# Fitting an antibody to a DUF1292 protein

A helix-borne tryptophan, flanked by acidic residues, marked the site studied on this DUF1292 domain-containing protein from Paenibacillaceae. The binder was an antibody Fv. All structures and outcomes here came from prediction rather than measurement, and real binding may differ.

Target: MNITIRNAQLEQVPEPERGYIGKVELVVEGHAEPYEVTLFTKRGKEWDYSLHFLNEPGKEEEILALETLISEDDDMFDRIIDAVWDFYEANEEQSASE

Starting design: VH: QVQLVQSGAEVKKPGASVKVSCKAFGYTFTRYVMHWVRQAPGQGLEWVGWINPYWGDTNYAQKFQGRVTMTRDTSISTAYMELSRLRSDDTAVYYCARASGRYGGLDIWGQGTMVTVSS VL: DIQMTQSPSSVSASVGDRVTIACRASESVGNYLNWYQQRPGKAPQLLIYAASRLQSGVPSRFSGSGSGTDFTLTINSLQPEDFATYYCQQSYSDSYTFGGGTKLEIK

Predicted complex (target, then binder):
């Protein structure tokens, strides 16, 4: 399964819980529709996720296959987390330079 | 290679303080929570607390609340644990350990720092 | 704090034996249960995470099972290098806790 991370964003939750909410756009080669993974954690601790079609509903069998991959492949999950951080940190560096 | 390298052994008198350092190599220091775990001679593992290196916030085991301070310097990828008002039962090896992002397993450990407290 | 209880505290076994070690949490930790191996004089090493997933590089003779409050580490066909102390640890809570350890000795 060939997965491309197209975009990501990260928001810090300022509430007493202090954590992160991330959103990652995924494109899977051969699948009908792109996806969004919502990532969440408390205080940068253990991450969890939910998976949705980005805009229009795609094929059920395709999203179930992607769900299985993400839930069972911890290296893939770590890559998704790293992508969120990479996008967030690049945005922080640009803001500091301006 | 991913590793954690700790400062050297310390010998202290009761009532003093000790500050142990833990330098991270081979990964992005700010993206993983750092834990501190100690082990008295011949005893089991005892969790001391954690620090989120990005924000600097911490959580300590109740037993150490008021005596432990965890800090970090992100410019040198280094975490610190300071334990004050030392007593003889604080004699232990102190480990830093990185928590994995998904399930919180401590997947990388420092070599340990022996802290001996004796009068 | 979530209390973690390991049993037995020690076990003597021979090379080739099958050994099981139990870990019980005082309240449910889901699958946020990790196992560590510590050889004498060395730092602990992560063995199993998420109750049943093998850390990279860990031999397949190690397995973990359980969820909620009751967990088991199993070593099939014990090898000489497996004589060590084993710890369970919950990562469900903000405050981690370890079991008391199980020392595995050669008979």

Numbering is sequential along each chain and follows no antibody scheme. Binder residues carry VH or VL, and unprefixed residues belong to the target.

At the start, CDR-H1 and CDR-H2 met that tryptophan, W85. CDR-H3 reached the strand residue W47 and the helices around D74, where VL also made contact.

## 1. VH S100R and VH G101P

This CDR-H3 variant, set against the starting design, was a stronger predicted binder. VH S100 had lacked a steady partner, whereas arginine formed salt bridges with D75 and D78. VH P101 kept glycine's backbone hydrogen bond to W47 and added packing against D78. Charge pairing and a stiffer loop may both have helped, outweighing a lost bridge from VH D57 to R43. This became the working design.

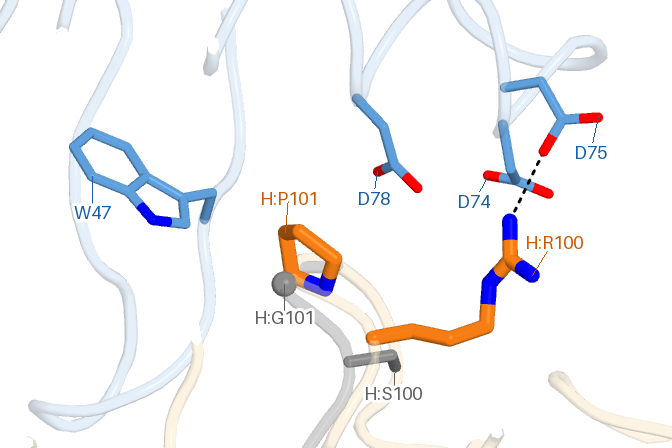
VH S100R and VH G101P near W47, D74, D75 and D78, with old side chains gray, new ones orange and target residues blue. In every panel, a dashed line is a polar contact in that particular model; the discussion ignores those that don't recur across predictions.

## 2. VL Y49F and VL Y92F

Introducing these substitutions brought no real shift in predicted binding. In the framework, VL F49 still lay against D74 but lacked the hydroxyl to hydrogen-bond with it. In CDR-L3, VL 92 lost its backbone bond to R43 and only grazed K45. Neither hydroxyl appeared essential, and the working design stood.

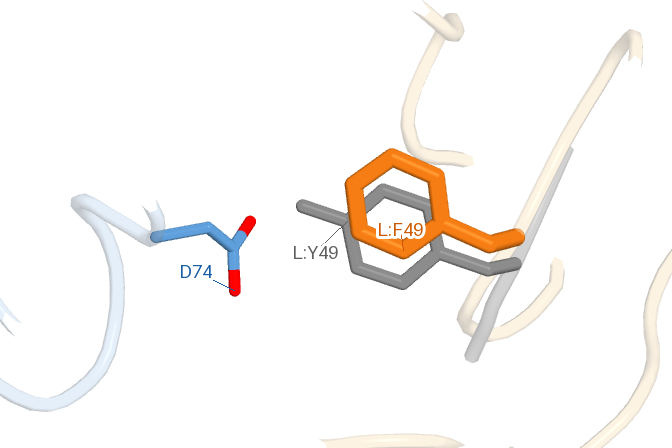
VL Y49F beside target D74.

## 3. VH R31H, VH Y54H and VH W55F

Benchmarked against the working design, this variant ranked higher for predicted binding. In CDR-H1, VH H31 replaced salt bridges to D82, D86 and E89 with hydrogen bonds to D82 and E89, while packing along their helix. In CDR-H2, VH H54 rested against W85 and Y88, giving up tyrosine's hydrogen bond to Y88. VH F55 kept Y20 but exchanged Q12 and R18 for W85. Smaller rings plausibly fitted this aromatic patch better, though none could be credited alone. All three were carried forward.

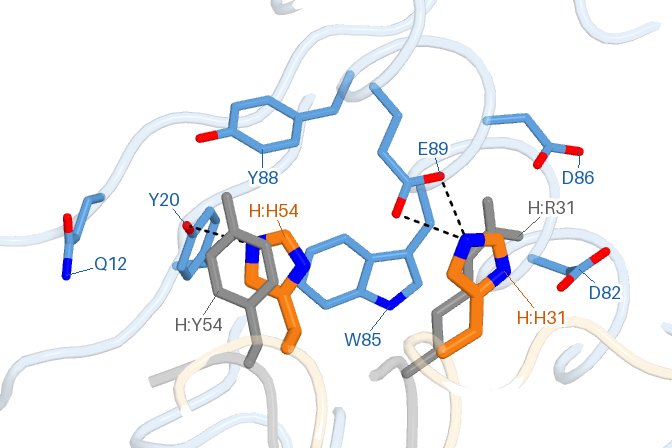
VH R31H and VH Y54H among target Y20, D82, W85, D86, Y88 and E89.

## 4. VH F55W and VH R100T

The modelled interface with this pair was likely worse than the working design's. Tryptophan at VH 55 added contacts with R43 and Y88, but threonine at VH 100 surrendered both bridges to D75 and D78. The extra packing probably could not repay the lost charge pairing. Neither substitution was kept.

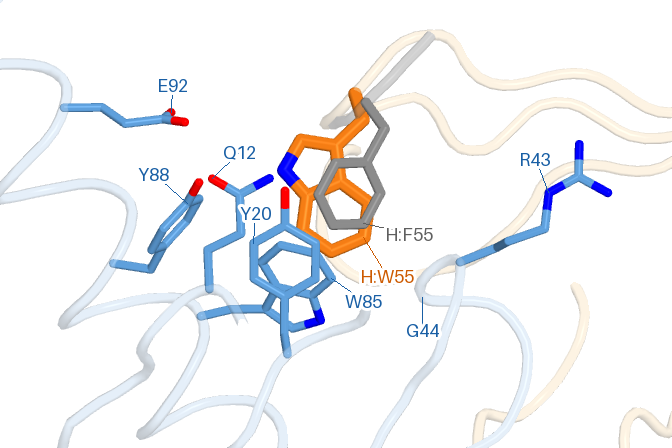
VH F55W near target Y20, R43, W85 and Y88.

## 5. VH H54Y and VL Y32W

Predicted affinity after these substitutions was reduced. VH Y54 still met W85 and Y88 and also reached E89. In CDR-L1, VL W32 stayed against E46 but lost tyrosine's hydrogen bond to it. E46 also lost its bond to the VH Y103 backbone while gaining one to VL Y96. These mixed changes revealed no clear cause, and the pair was dropped.

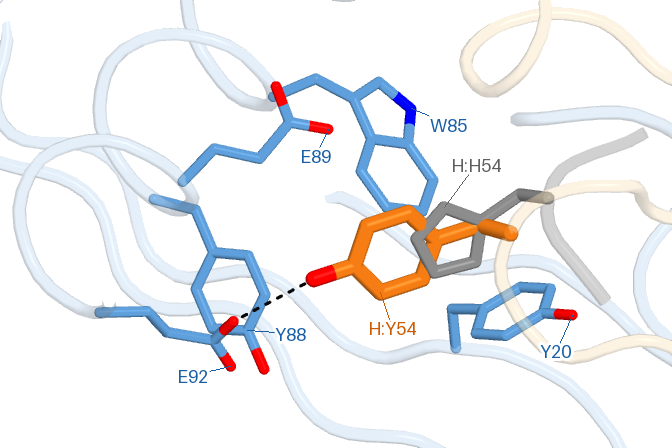
VH H54Y near target W85, Y88, E89 and E92.

## 6. VH R100K and VH R102E

Set against the working design, this variant was a far weaker predicted binder and was discarded. VH R100 had bridged D75 and D78, while VH R102 had bridged D74, bonded to the I70 backbone and leaned on F77. The variant could not be placed reliably, so its contacts were unknown. Glutamate facing an acidic surface suggested repulsion, although lysine's different geometry may also have mattered.

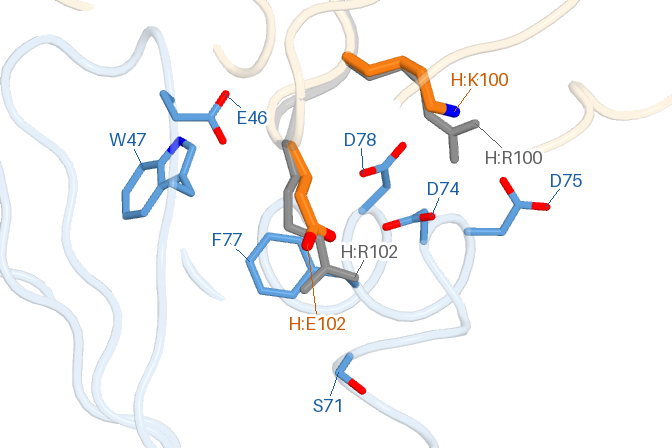
VH R100K and VH R102E overlaid on the earlier design's pose, near target D74, D75, F77 and D78.

## 7. VH D57T and VL Y49P

Introducing this pair left modelled binding about where it was. VH T57, in CDR-H2, lost aspartate's salt bridge to R18, and VL P49 let go of D74. Those contacts were perhaps dispensable, or offset by new ones such as a bond from VH R102 to the S71 backbone. The working design was unchanged.

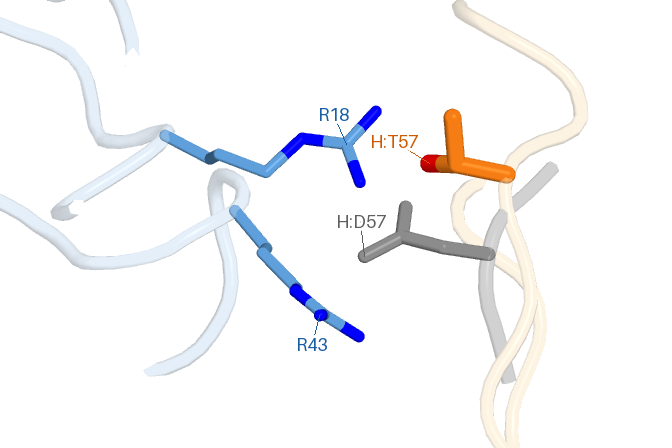
VH D57T beside target R18 and R43.

## 8. VH F55I and VL R53Y

Compared with the working design, this variant ranked lower for expected binding. VH I55 retained Y20 but no longer reached W85. In CDR-L2, VL R53 had bridged D74 and bonded to the S71 backbone, whereas tyrosine held nothing steadily. The backbone bond between VH P101 and W47 also disappeared. Either substitution could have been responsible, and neither was retained.

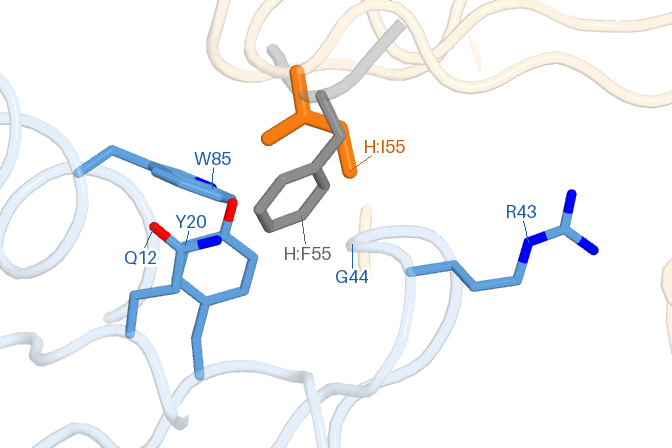
VH F55I near target Q12, Y20 and W85.

## 9. VH D57F and VL R53S

The computed interface for this pair was likely poorer than the working design's. VH F57 lay against R18 in place of a salt bridge, and VL S53 lost both D74 and S71. Since design 7 had tolerated losing the R18 bridge, removal of the VL arginine seemed the likelier cause. The pair was set aside.

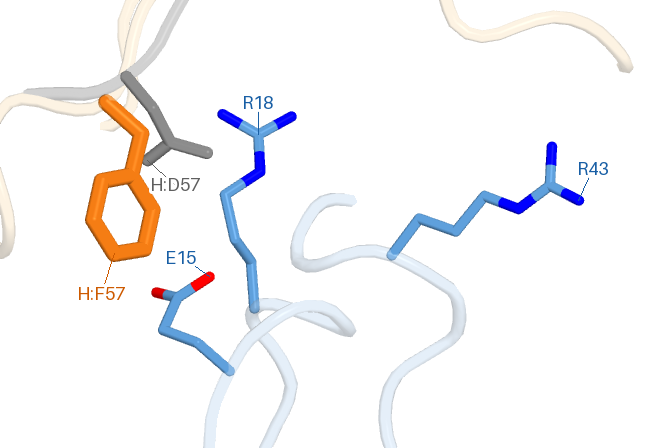
VH D57F near target E15, R18 and R43.

## 10. VL Y32S and VL Y49S

Introducing two serines produced no appreciable change in predicted binding. VL S32 lost its hold on E46, and VL S49 merely brushed D74. Both tyrosines apparently contributed less than their hydrogen bonds and packing suggested. The working design stayed as it was.

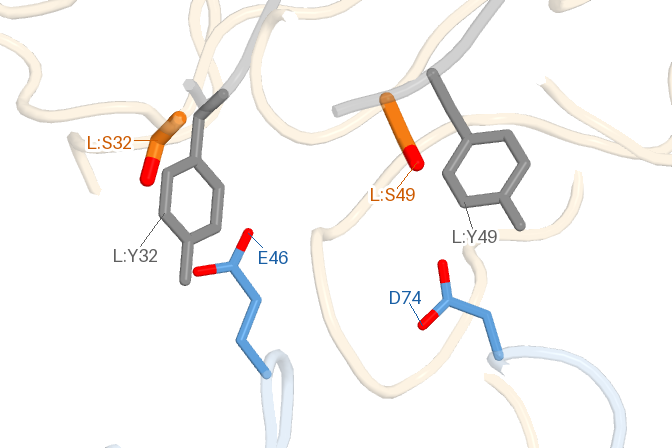
VL Y32S and VL Y49S with target E46 and D74.

## 11. VH N52D, VH F55W and VH R100T

Expected affinity after these substitutions was sharply reduced, and the antibody adopted a different pose. In CDR-H2, VH D52 formed a salt bridge with R43 instead of bonding to its backbone, and VH W55 left Y20 and W85 for E15 and R18. VH T100 again lost D75 and D78. Design 4 had shared two of these substitutions, so the added aspartate probably deepened the decline. None was kept.

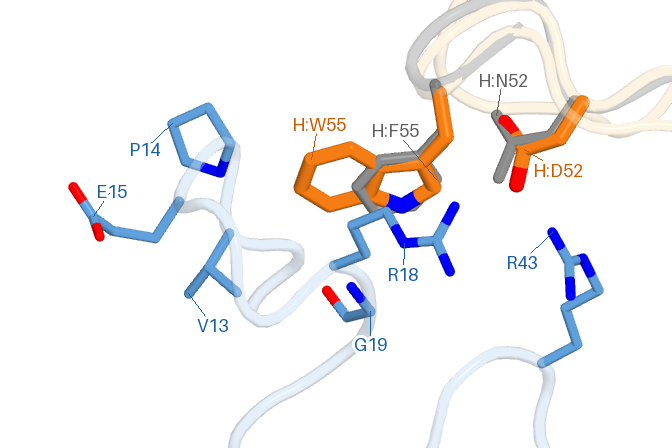
VH N52D and VH F55W near target E15, R18 and R43, with the old binder overlaid on the new pose.

## 12. VH T28N and VL S95T

This variant, set against the working design, was a stronger computed binder. In CDR-H1, VH 28 traded a glancing contact with D82 for equally faint ones with D86 and E89. VL 95, in CDR-L3, had no steady partner before or after. These contacts did not explain the gain, though new hydrogen bonds from VH H54 to E92 and VH D57 to Y20 suggested an indirect effect. Both substitutions joined the working design.

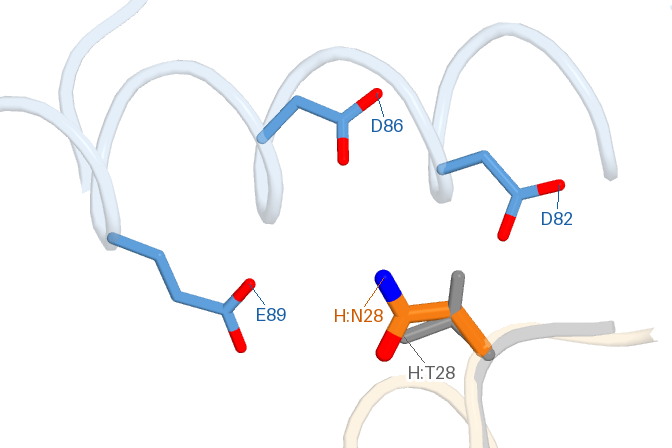
VH T28N near target D82, D86 and E89.

## 13. VH V33P and VH G105A

Introducing this pair gave essentially the same predicted binding. VH P33, in CDR-H1, pressed against K45, which valine had only skimmed. VH 105, in CDR-H3, made no lasting contact as either residue. Gains and losses around CDR-H2 may have cancelled out, and the pair was not adopted.

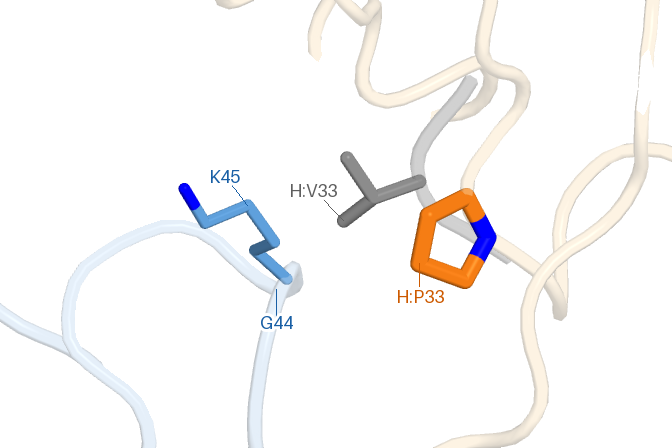
VH V33P beside target G44 and K45.

## 14. VH R102Q and VH Y103R

Benchmarked against the working design, this variant ranked far lower for predicted binding and was discarded. VH Q102 kept F77 and bonded to the W47 backbone, but lost the D74 bridge and the I70 bond. VH R103 only brushed E46, S71 and D74. The loop's net charge was preserved, which suggested that the arginine's exact placement mattered.

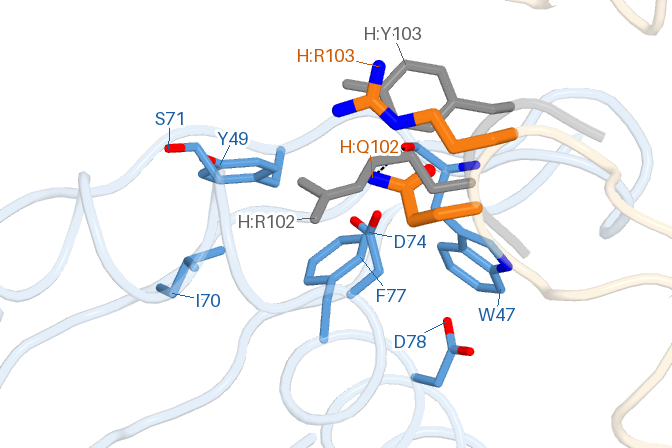
VH R102Q and VH Y103R near target W47, I70, S71, D74 and F77.

## 15. VH N52H and VH H54Y

The predicted interface with these substitutions was likely worse than the working design's. VH H52 gave up asparagine's hydrogen bond to Y20, instead bonding to the G44 backbone and touching W85. VH Y54 kept the aromatic packing but lost histidine's bonds to E89 and E92. Either loss could have counted, and neither substitution was kept.

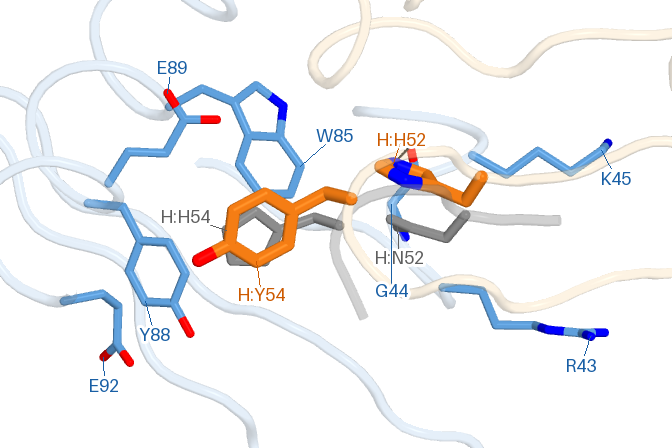
VH N52H and VH H54Y near target G44, W85, Y88, E89 and E92.

## 16. VH N52H and VH Y103F

Modelled affinity after this pair was reduced. VH H52 again left Y20 for G44 and W85, while VH F103 gained a backbone bond to E46 where tyrosine had made only faint contact. As in design 15, VH F55 lost Q12 and Y88, suggesting that the bulkier histidine disturbed its neighbours. The pair was dropped.

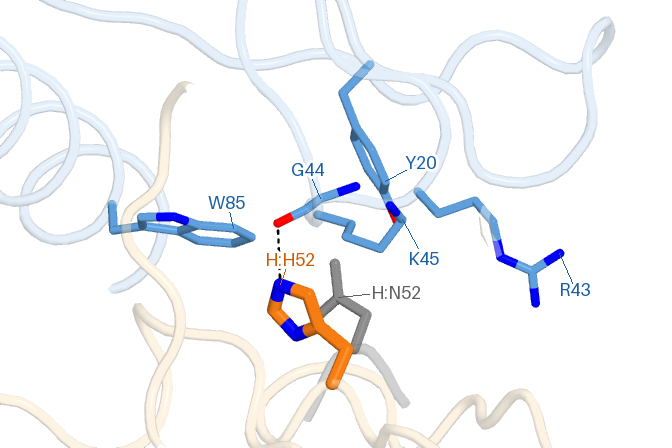
VH N52H near target Y20, G44 and W85.

## The final design

Design 12 was the best overall, with far better predicted binding than the start and a moderately confident interface. It carried T28N, R31H, Y54H, W55F, S100R and G101P in VH, and S95T in VL.

Final design: VH: QVQLVQSGAEVKKPGASVKVSCKAFGYNFTHYVMHWVRQAPGQGLEWVGWINPHFGDTNYAQKFQGRVTMTRDTSISTAYMELSRLRSDDTAVYYCARARPRYGGLDIWGQGTMVTVSS VL: DIQMTQSPSSVSASVGDRVTIACRASESVGNYLNWYQQRPGKAPQLLIYAASRLQSGVPSRFSGSGSGTDFTLTINSLQPEDFATYYCQQSYSDTYTFGGGTKLEIK

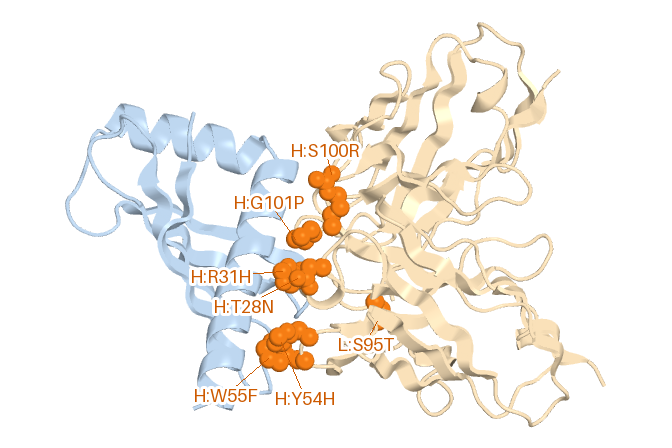
The final complex, with the target pale blue, the binder pale orange and side chains that differ from the start as orange spheres.

## What this target wanted

The predictions favored arginines facing the acidic patch: VH R100 at D75 and D78, and VH R102 and VL R53 at D74. Beside them, VH P101 paired its backbone with W47. Around Y20, W85 and Y88 they favored compact side chains, with VH F55 for packing and VH N52 for hydrogen bonding. Histidines at VH 31 and VH 54 did both, touching W85 while bonding to nearby acids. The tyrosines at VL 32 and VL 49 appeared dispensable.

The predictions argued against replacing those arginines, moving a positive charge one position along, putting an acid at VH 52 or VH 102, enlarging VH 52, VH 54 or VH 55, or removing the ring at VH 55. Because substitutions always came in groups, each single-position preference remained an inference.